A binder for the DUF7723 domain-containing protein from Prevotellaceae has to satisfy several kinds of chemistry at once. The site contains a short hydrophobic strand with backbone groups available for hydrogen bonding, flanked by helices that mix acidic, basic and nonpolar side chains. The problem is to cover the greasy surface without stranding polar groups away from water.

Target sequence: MKEEEIKAVAEKAMMIVCGYAFSQTEEGFIRVVYLHSPYHALVMTSEGEVTETNMDDIEISIVQKYWKRNKKLMEQAYA

Starting minibinder, 69 residues: SRRLRQILARWRQLSQRLAADPPHRYDTIMELVDLGPEAQRAHGDDVQIVKVGRSFVFFVNGVQIPASN

Here is the predicted structure of the unmutated complex.
Amino acid sequence: MKEEEIKAVAEKAMMIVCGYAFSQTEEGFIRVVYLHSPYHALVMTSEGEVTETNMDDIEISIVQKYWKRNKKLMEQAYA
Amino acid sequence: SRRLRQILARWRQLSQRLAADPPHRYDTIMELVDLGPEAQRAHGDDVQIVKVGRSFVFFVNGVQIPASN
Repeated sequence: MKEEEIKAVAEKAMMIVCGYAFSQTEEGFIRVVYLHSPYHALVMTSEGEVTETNMDDIEISIVQKYWKRNKKLMEQAYA
Repeated sequence: SRRLRQILARWRQLSQRLAADPPHRYDTIMELVDLGPEAQRAHGDDVQIVKVGRSFVFFVNGVQIPASN
């Protein structure tokens, strides 16, 4: 991923937690990118069900924890 | 704790810079992104710094800390 693309992801993300940038796709899924190594990516439902990823199980668990913990706060900010 | 107060002060400074210095916005975003893990290393999962929309919010035990006093 080019530096300009990383900058756009960081600026446009709906939420960033500990380097993980969370964005909503047009299809309504949540795409997660690790900004320090954008090779690490994940797609999940709004309920946290992973549909696609190249992350390992430890990283998946961290991302799902961050989403679950902060989902309500993000919804309040975007309501 | 002293470390948490220092991190809070840095968060407030960077949040002000994020609003006031658009040409350096990405650099400021990344400094704030890195401050989150630093806060967690110092105090565990009880603290978070989270970008929500265009701003970074600071939580202690699930309670949002105001950006200014």

All structures and effects on binding described here came from a structure prediction model, so they are plausible guesses rather than measurements.

In the starting model, the binder's second helix lay against target residues including Lys7, Glu11, Ile16 and His36. Its first strand paired with the target's strand, and nearby binder residues reached the target helix running from Lys65 to Tyr78. Each round altered the current lead, the best design up to that point, beginning with this one.

## Round 1: Positions 29, 49 and 51

With I29K/I49Y/K51R, predicted affinity fell sharply. Binder Ile29 had rested against target Glu11, while binder Lys51 had hydrogen-bonded to the target backbone at Ala10, Glu11, Ala13 and Ile16. Binder Ile49 had only grazed the target. The variant could not be placed reliably, so there were no new contacts to explain the fall.

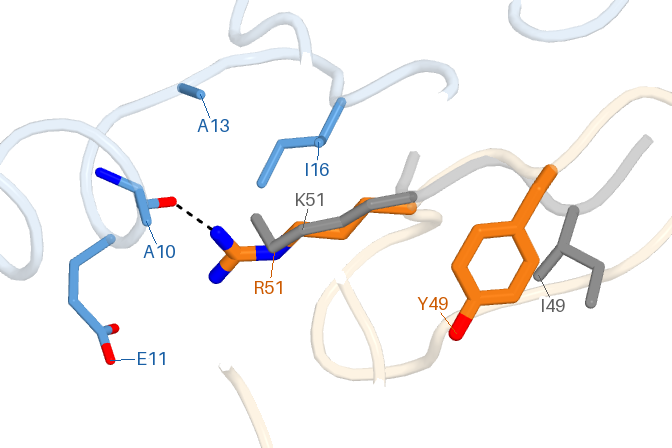
K51R and I49Y near target Ala10, Glu11, Ala13 and Ile16, with old side chains gray, new ones orange and target residues blue. Only one of the repeated predictions is pictured each time, with dashes for its possible hydrogen bonds; some don't hold up in repeat predictions, and the text doesn't count them.

## Round 2: Positions 37 and 45

P37I/D45L raised predicted affinity, and this variant became the current lead. In a binder loop, Leu45 replaced the aspartate's salt bridges to target Lys65 and Arg69 with packing against the same residues, whose long side chains are partly hydrocarbon. Binder Ile37 kept the proline's contact with target Cys18, which binder Gln40 now also touched. Removing a proline may have steadied the helix, but neither change was tested alone.

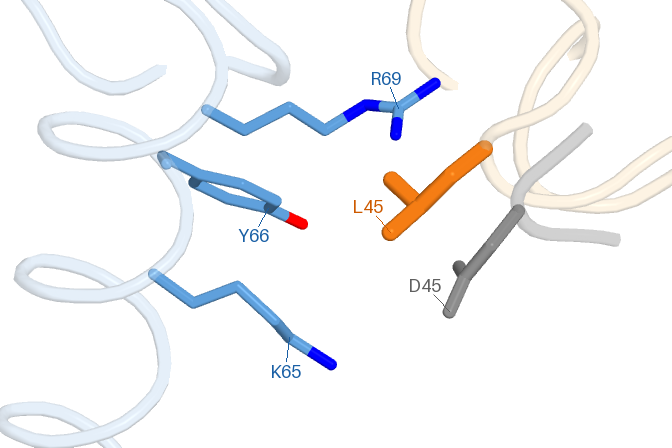
D45L beside target Lys65, Tyr66 and Arg69.

## Round 3: Positions 26 and 45

Predicted affinity held about level with Y26E/L45F, and the lead stayed. On the binder helix, Glu26 lost the tyrosine's contact with target Ala10 and approached the like charge of target Glu4. Meanwhile, binder Phe45 extended to target Tyr66, and binder Asp27 formed a salt bridge with target Lys7. Gains and losses may have cancelled.

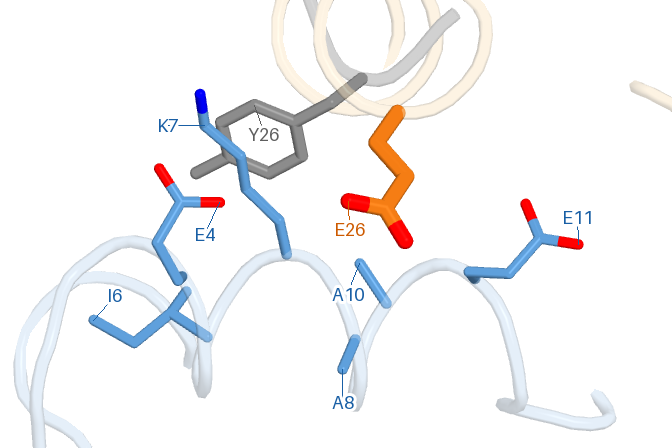
Y26E among target Glu4, Lys7, Ala10 and Glu11.

## Round 4: Positions 52 and 59

V52S/F59Y brought a large fall in predicted affinity. Val52, on the binder's first strand, had nestled against target Met74 and Tyr78, whereas the small, polar serine found no lasting partner. Neighboring Lys51 also lost its backbone pairing with target Ile16. Binder Tyr59 still met target Leu73, making the serine the likelier cause, though an unproven one.

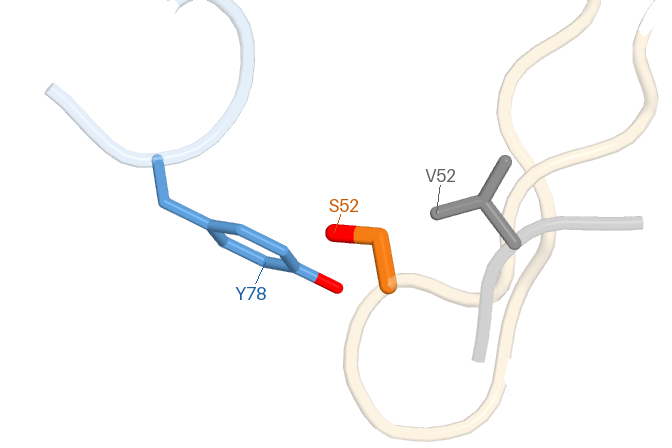
V52S near target Tyr78, with the old binder superimposed on the new pose.

## Round 5: Position 62

The single change G62L lowered predicted affinity steeply. This binder loop glycine had made no stable contact, and leucine reached target Arg69 and Leu73. Elsewhere, however, binder Val33 left target Ile16, and binder Lys51 lost its hydrogen bond to the backbone of target Glu11. Glycine permits backbone shapes that leucine resists, so the new contacts may have come at the price of a distorted loop.

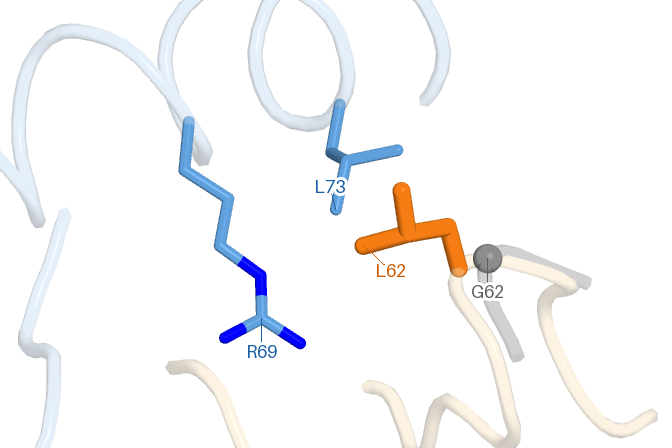
G62L next to target Arg69 and Leu73.

## Round 6: Positions 26, 40 and 64

Predicted affinity fell with Y26W/Q40A/Q64S. Binder Trp26 kept target Lys7 but lost Ala10, and nearby binder Ile29 came away from target Ala10 and Glu11, suggesting that the larger ring shifted the helix. Binder Ala40 still touched target Cys18, and loop position 64 had no steady partner before or after.

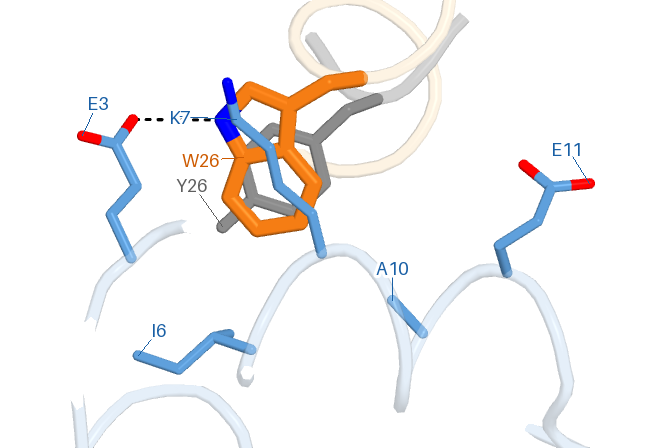
Y26W with target Ile6, Lys7, Ala10 and Glu11.

## Round 7: Position 50

V50R sent predicted affinity far down. On the binder's first strand, Val50 had sat against target Met15 and Val17. Arginine kept Met15 and reached target Met74, but binder Val52 lost Met74 and binder Phe59 lost target Leu73. A long, charged side chain probably fitted poorly in this nonpolar cluster and displaced its neighbors.

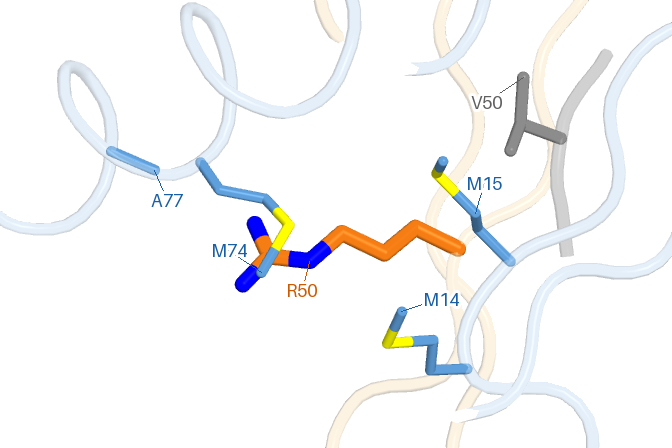
V50R near target Met14, Met15, Met74 and Ala77, with the old binder overlaid on the new pose.

## Round 8: Positions 34, 45 and 52

After D34P/L45P/V52N, predicted affinity dropped. Binder Pro34 lost the aspartate's hydrogen bond to target His36 and put a poor helix former within a helix. Binder Pro45 exchanged the leucine's packing for a backbone hydrogen bond to target Arg69, and binder Asn52 kept target Met74 but lost Tyr78. Any of these could have contributed.

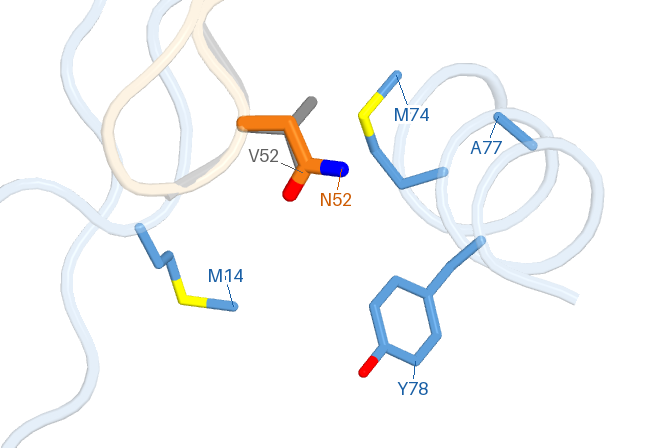
V52N among target Met14, Met74, Ala77 and Tyr78.

## Round 9: Position 40

Q40K alone caused a steep fall in predicted affinity. Lysine on the binder helix touched target Cys18 as glutamine had, so that contact did not explain it. The strand pairing shifted, however, with binder Ile49 replacing Lys51 as the backbone partner of target Ile16. The added charge may have favored a poorer alignment.

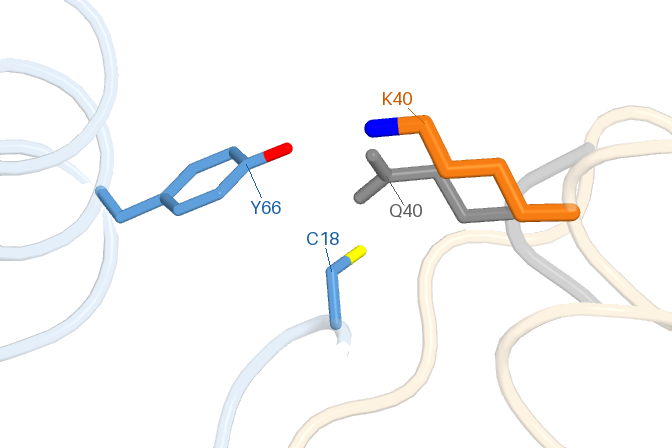
Q40K beside target Cys18 and Tyr66.

## Round 10: Positions 33 and 51

Predicted affinity fell heavily with V33M/K51W. Binder Met33 touched target Leu35 in place of Ile16. Binder Trp51 stayed paired with Ile16 but lost the hydrogen bond to the backbone of target Glu11, and binder Gly53 unpaired from target Met14. Together, the larger side chains may have crowded the target's strand.

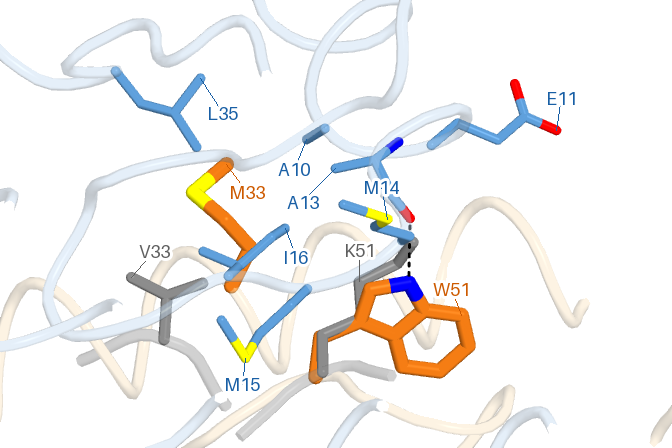
K51W and V33M around target Glu11, Ala13, Met14, Ile16 and Leu35.

## Round 11: Position 59

With F59L, predicted affinity rose, and the change was carried forward. Phe59, on the binder's second strand, had leaned on target Leu73, while leucine only brushed target Asn70 and Leu73. Binder Val52 now gained contact with Leu73. Trimming the ring plausibly let the first strand settle more closely, an example of how a residue can matter through its neighbors.

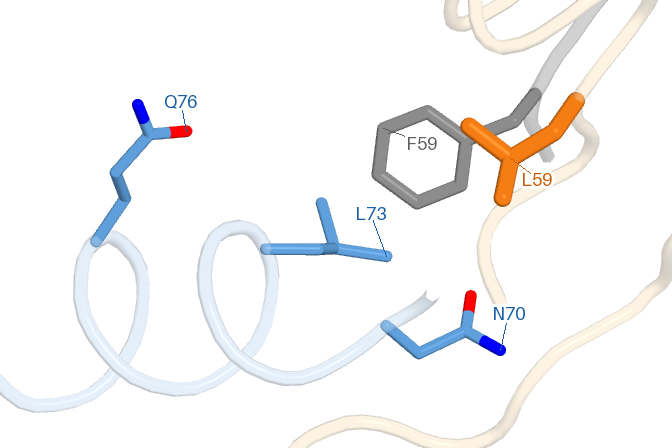
F59L near target Asn70, Leu73 and Gln76.

## Round 12: Positions 26, 37 and 51

Y26R/I37D/K51Y lifted predicted affinity and became the current lead. Binder Arg26 lay along target Lys7 and Ala8 and formed a salt bridge with Glu11, despite the nearby positive charge of target Lys12. Binder Asp27 paired with Lys7, so complementary charges now faced each other across the helices.

Binder Asp37 gave up the isoleucine's contact with target Cys18 and took over from binder Asp34 in hydrogen-bonding to target His36. Binder Tyr51 preserved the bonds to the target backbone at Glu11 and Ile16, though not Ala13. The credit belonged to the combination.

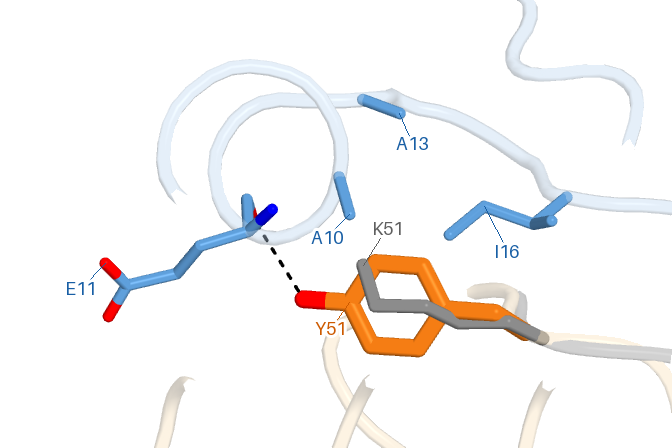
K51Y with target Ala10, Glu11, Ala13 and Ile16.

## Round 13: Positions 25, 26 and 37

R25Q/R26V/D37P cut predicted affinity sharply. In the lead, binder Arg25 and Arg26 both formed salt bridges with target Glu11, which neither neutral replacement could do. Binder Pro37 still touched target His36 but lost the hydrogen bond. Losing these polar links while restoring a proline probably loosened the helix's hold.

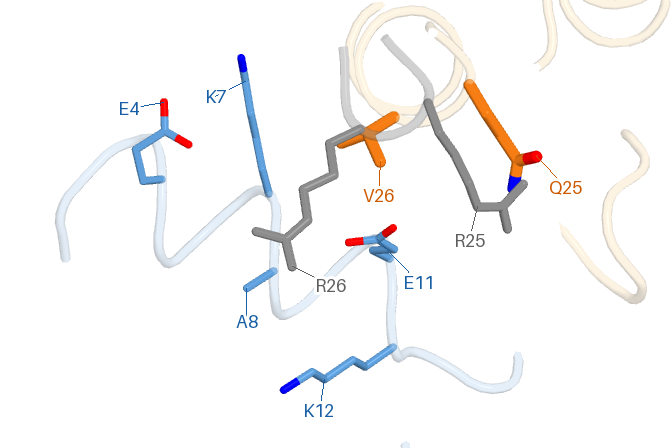
R26V and R25Q facing target Lys7, Ala8, Glu11 and Lys12.

## Round 14: Positions 26 and 52

A large drop in predicted affinity followed R26Y/V52L. Binder Tyr26 lay against target Ile6, Lys7 and Ala10, but the salt bridges from binder positions 25, 26 and 27 disappeared. Binder Leu52 remained among nonpolar target residues, including Met15, Leu73 and Met74. The broken charge network seemed the likelier cause, although leucine's extra bulk could not be excluded.

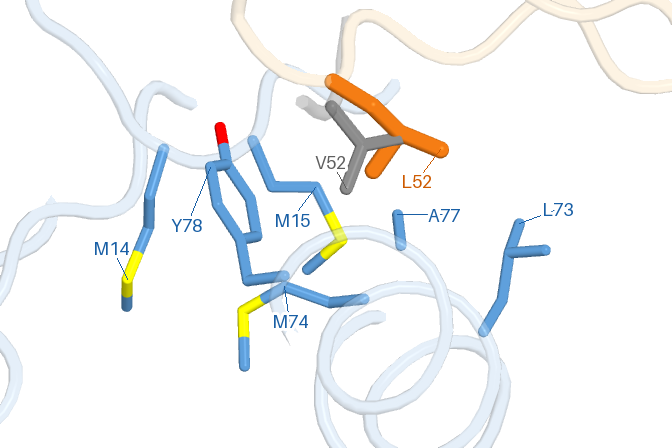
V52L among target Met15, Leu73, Met74, Ala77 and Tyr78.

## Round 15: Positions 25, 30 and 40

Predicted affinity plunged with R25Y/M30D/Q40Y. On the lead's helix, Arg25 had paired with target Glu11, Met30 had rested on target Lys7, and Gln40 had touched target Cys18 and hydrogen-bonded to target Tyr66. The model found no dependable arrangement for the variant, leaving the cause unresolved.

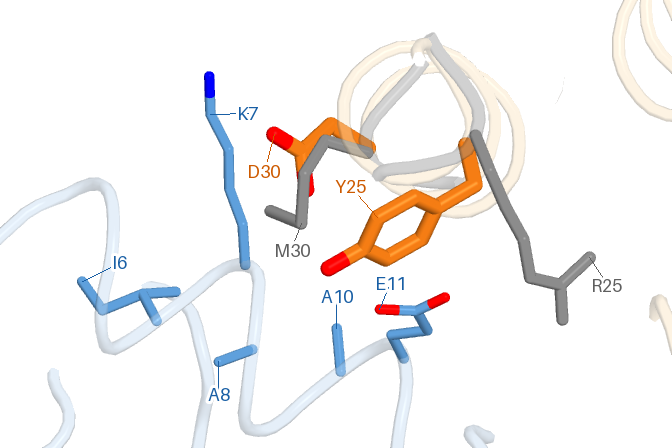
R25Y and M30D near target Lys7, Ala10 and Glu11, with the variant superimposed on the earlier design's pose.

## Round 16: Positions 26 and 48

R26F/Q48M lowered predicted affinity. Like tyrosine, binder Phe26 met target Ile6, Lys7 and Ala10 but offered no charge to Glu11, and binder Asp27 again lost its salt bridge. On the binder's first strand, Met48 reached target Tyr66, whereas glutamine had only skimmed the surface. The added packing apparently did not repay the losses.

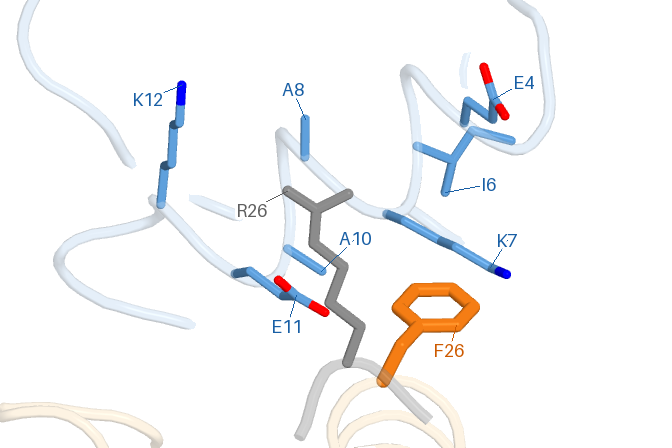
R26F alongside target Ile6, Lys7, Ala10 and Glu11.

## Round 17: Positions 33 and 59

With V33Y/L59H, predicted affinity fell a long way. Binder Tyr33 kept the valine's target partners, Ile16 and Leu35, and added Gly19 and His36. Binder His59 pressed on target Leu73, while binder Val52 lost target Tyr78. Each ring touched more of the target, but either may have wedged the surfaces apart elsewhere.

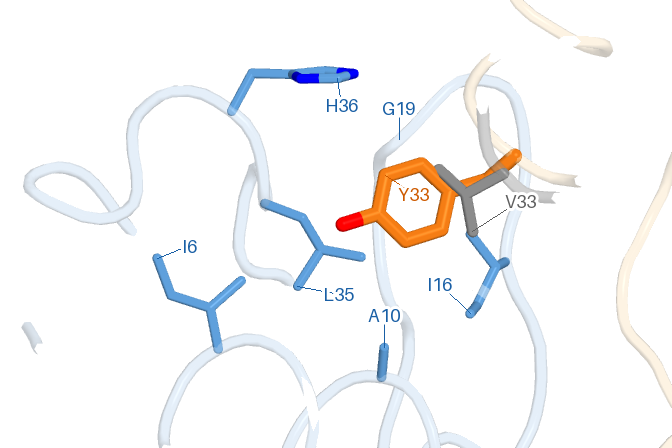
V33Y among target Ile16, Gly19, Leu35 and His36.

## Round 18: Positions 26 and 64

R26T/Q64D reduced predicted affinity greatly. The short binder Thr26 touched only target Lys7, giving up Ala8 and the salt bridge to Glu11. Binder Asp64 lost the glutamine's faint contact with target Leu73 and Gln76. Binder Val33 and Val52 also slipped from target Leu35 and Tyr78, respectively. Arginine's removal was a plausible cause, but it was not isolated.

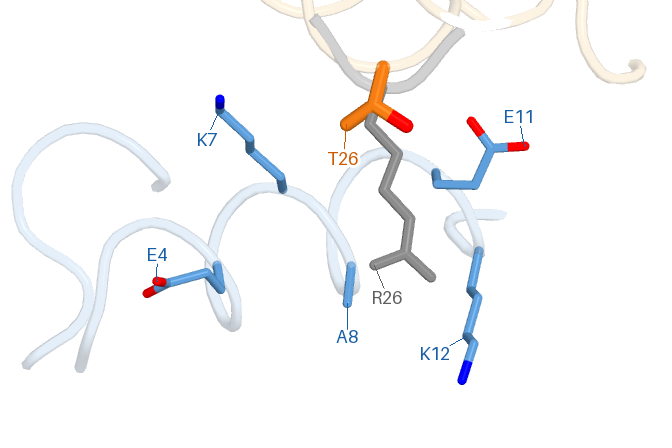
R26T near target Glu4, Lys7, Ala8, Glu11 and Lys12.

## What the predictions favored

The best design came from round 12 and had far higher predicted affinity than the start, with a confidently modelled interface. It carried Y26R/P37D/D45L/K51Y/F59L.

Final sequence: SRRLRQILARWRQLSQRLAADPPHRRDTIMELVDLGDEAQRAHGLDVQIVYVGRSFVFLVNGVQIPASN

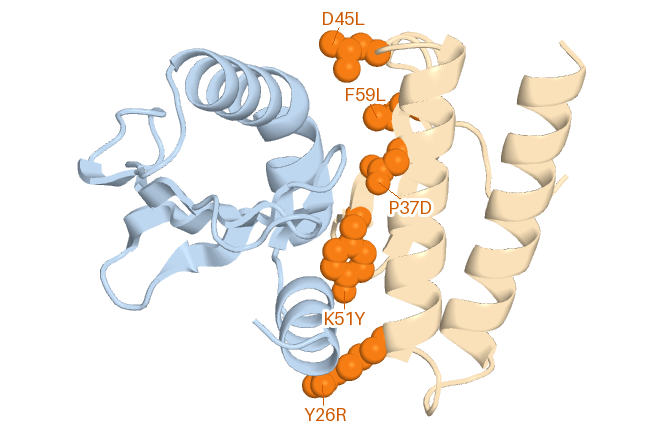
The final complex, with the target pale blue, the binder pale orange and side chains that differ from the start as orange spheres.

At the center, the predictions favored a binder strand paired with target Ile16 through position 51, where tyrosine or lysine served. On either side, compact, nonpolar Val50 and Val52 covered the target patch formed by Met15, Leu73, Met74 and Tyr78. Nearby on the binder, leucine was preferred to phenylalanine at 59 and glycine to leucine at 62, while position 45 accepted leucine or phenylalanine against target Arg69.

Along the binder helix, the favored pattern was Arg25 and Arg26 opposite target Glu11, Asp27 opposite target Lys7, and Asp37 at target His36. Nonpolar residues at binder positions 29 and 30, a small valine at 33 and a neutral glutamine at 40 completed that face. Most of these preferences were inferred from combined changes or modelled contacts.

The clearest things to avoid, each tested alone, were arginine at binder position 50, lysine at 40 and leucine at 62. Combined changes also argued against polar residues at 52, bulk at 33 and giving up Arg26. Extra contacts were generally not favored when they came at the expense of the strand pairing, the nonpolar cluster or the matched charges.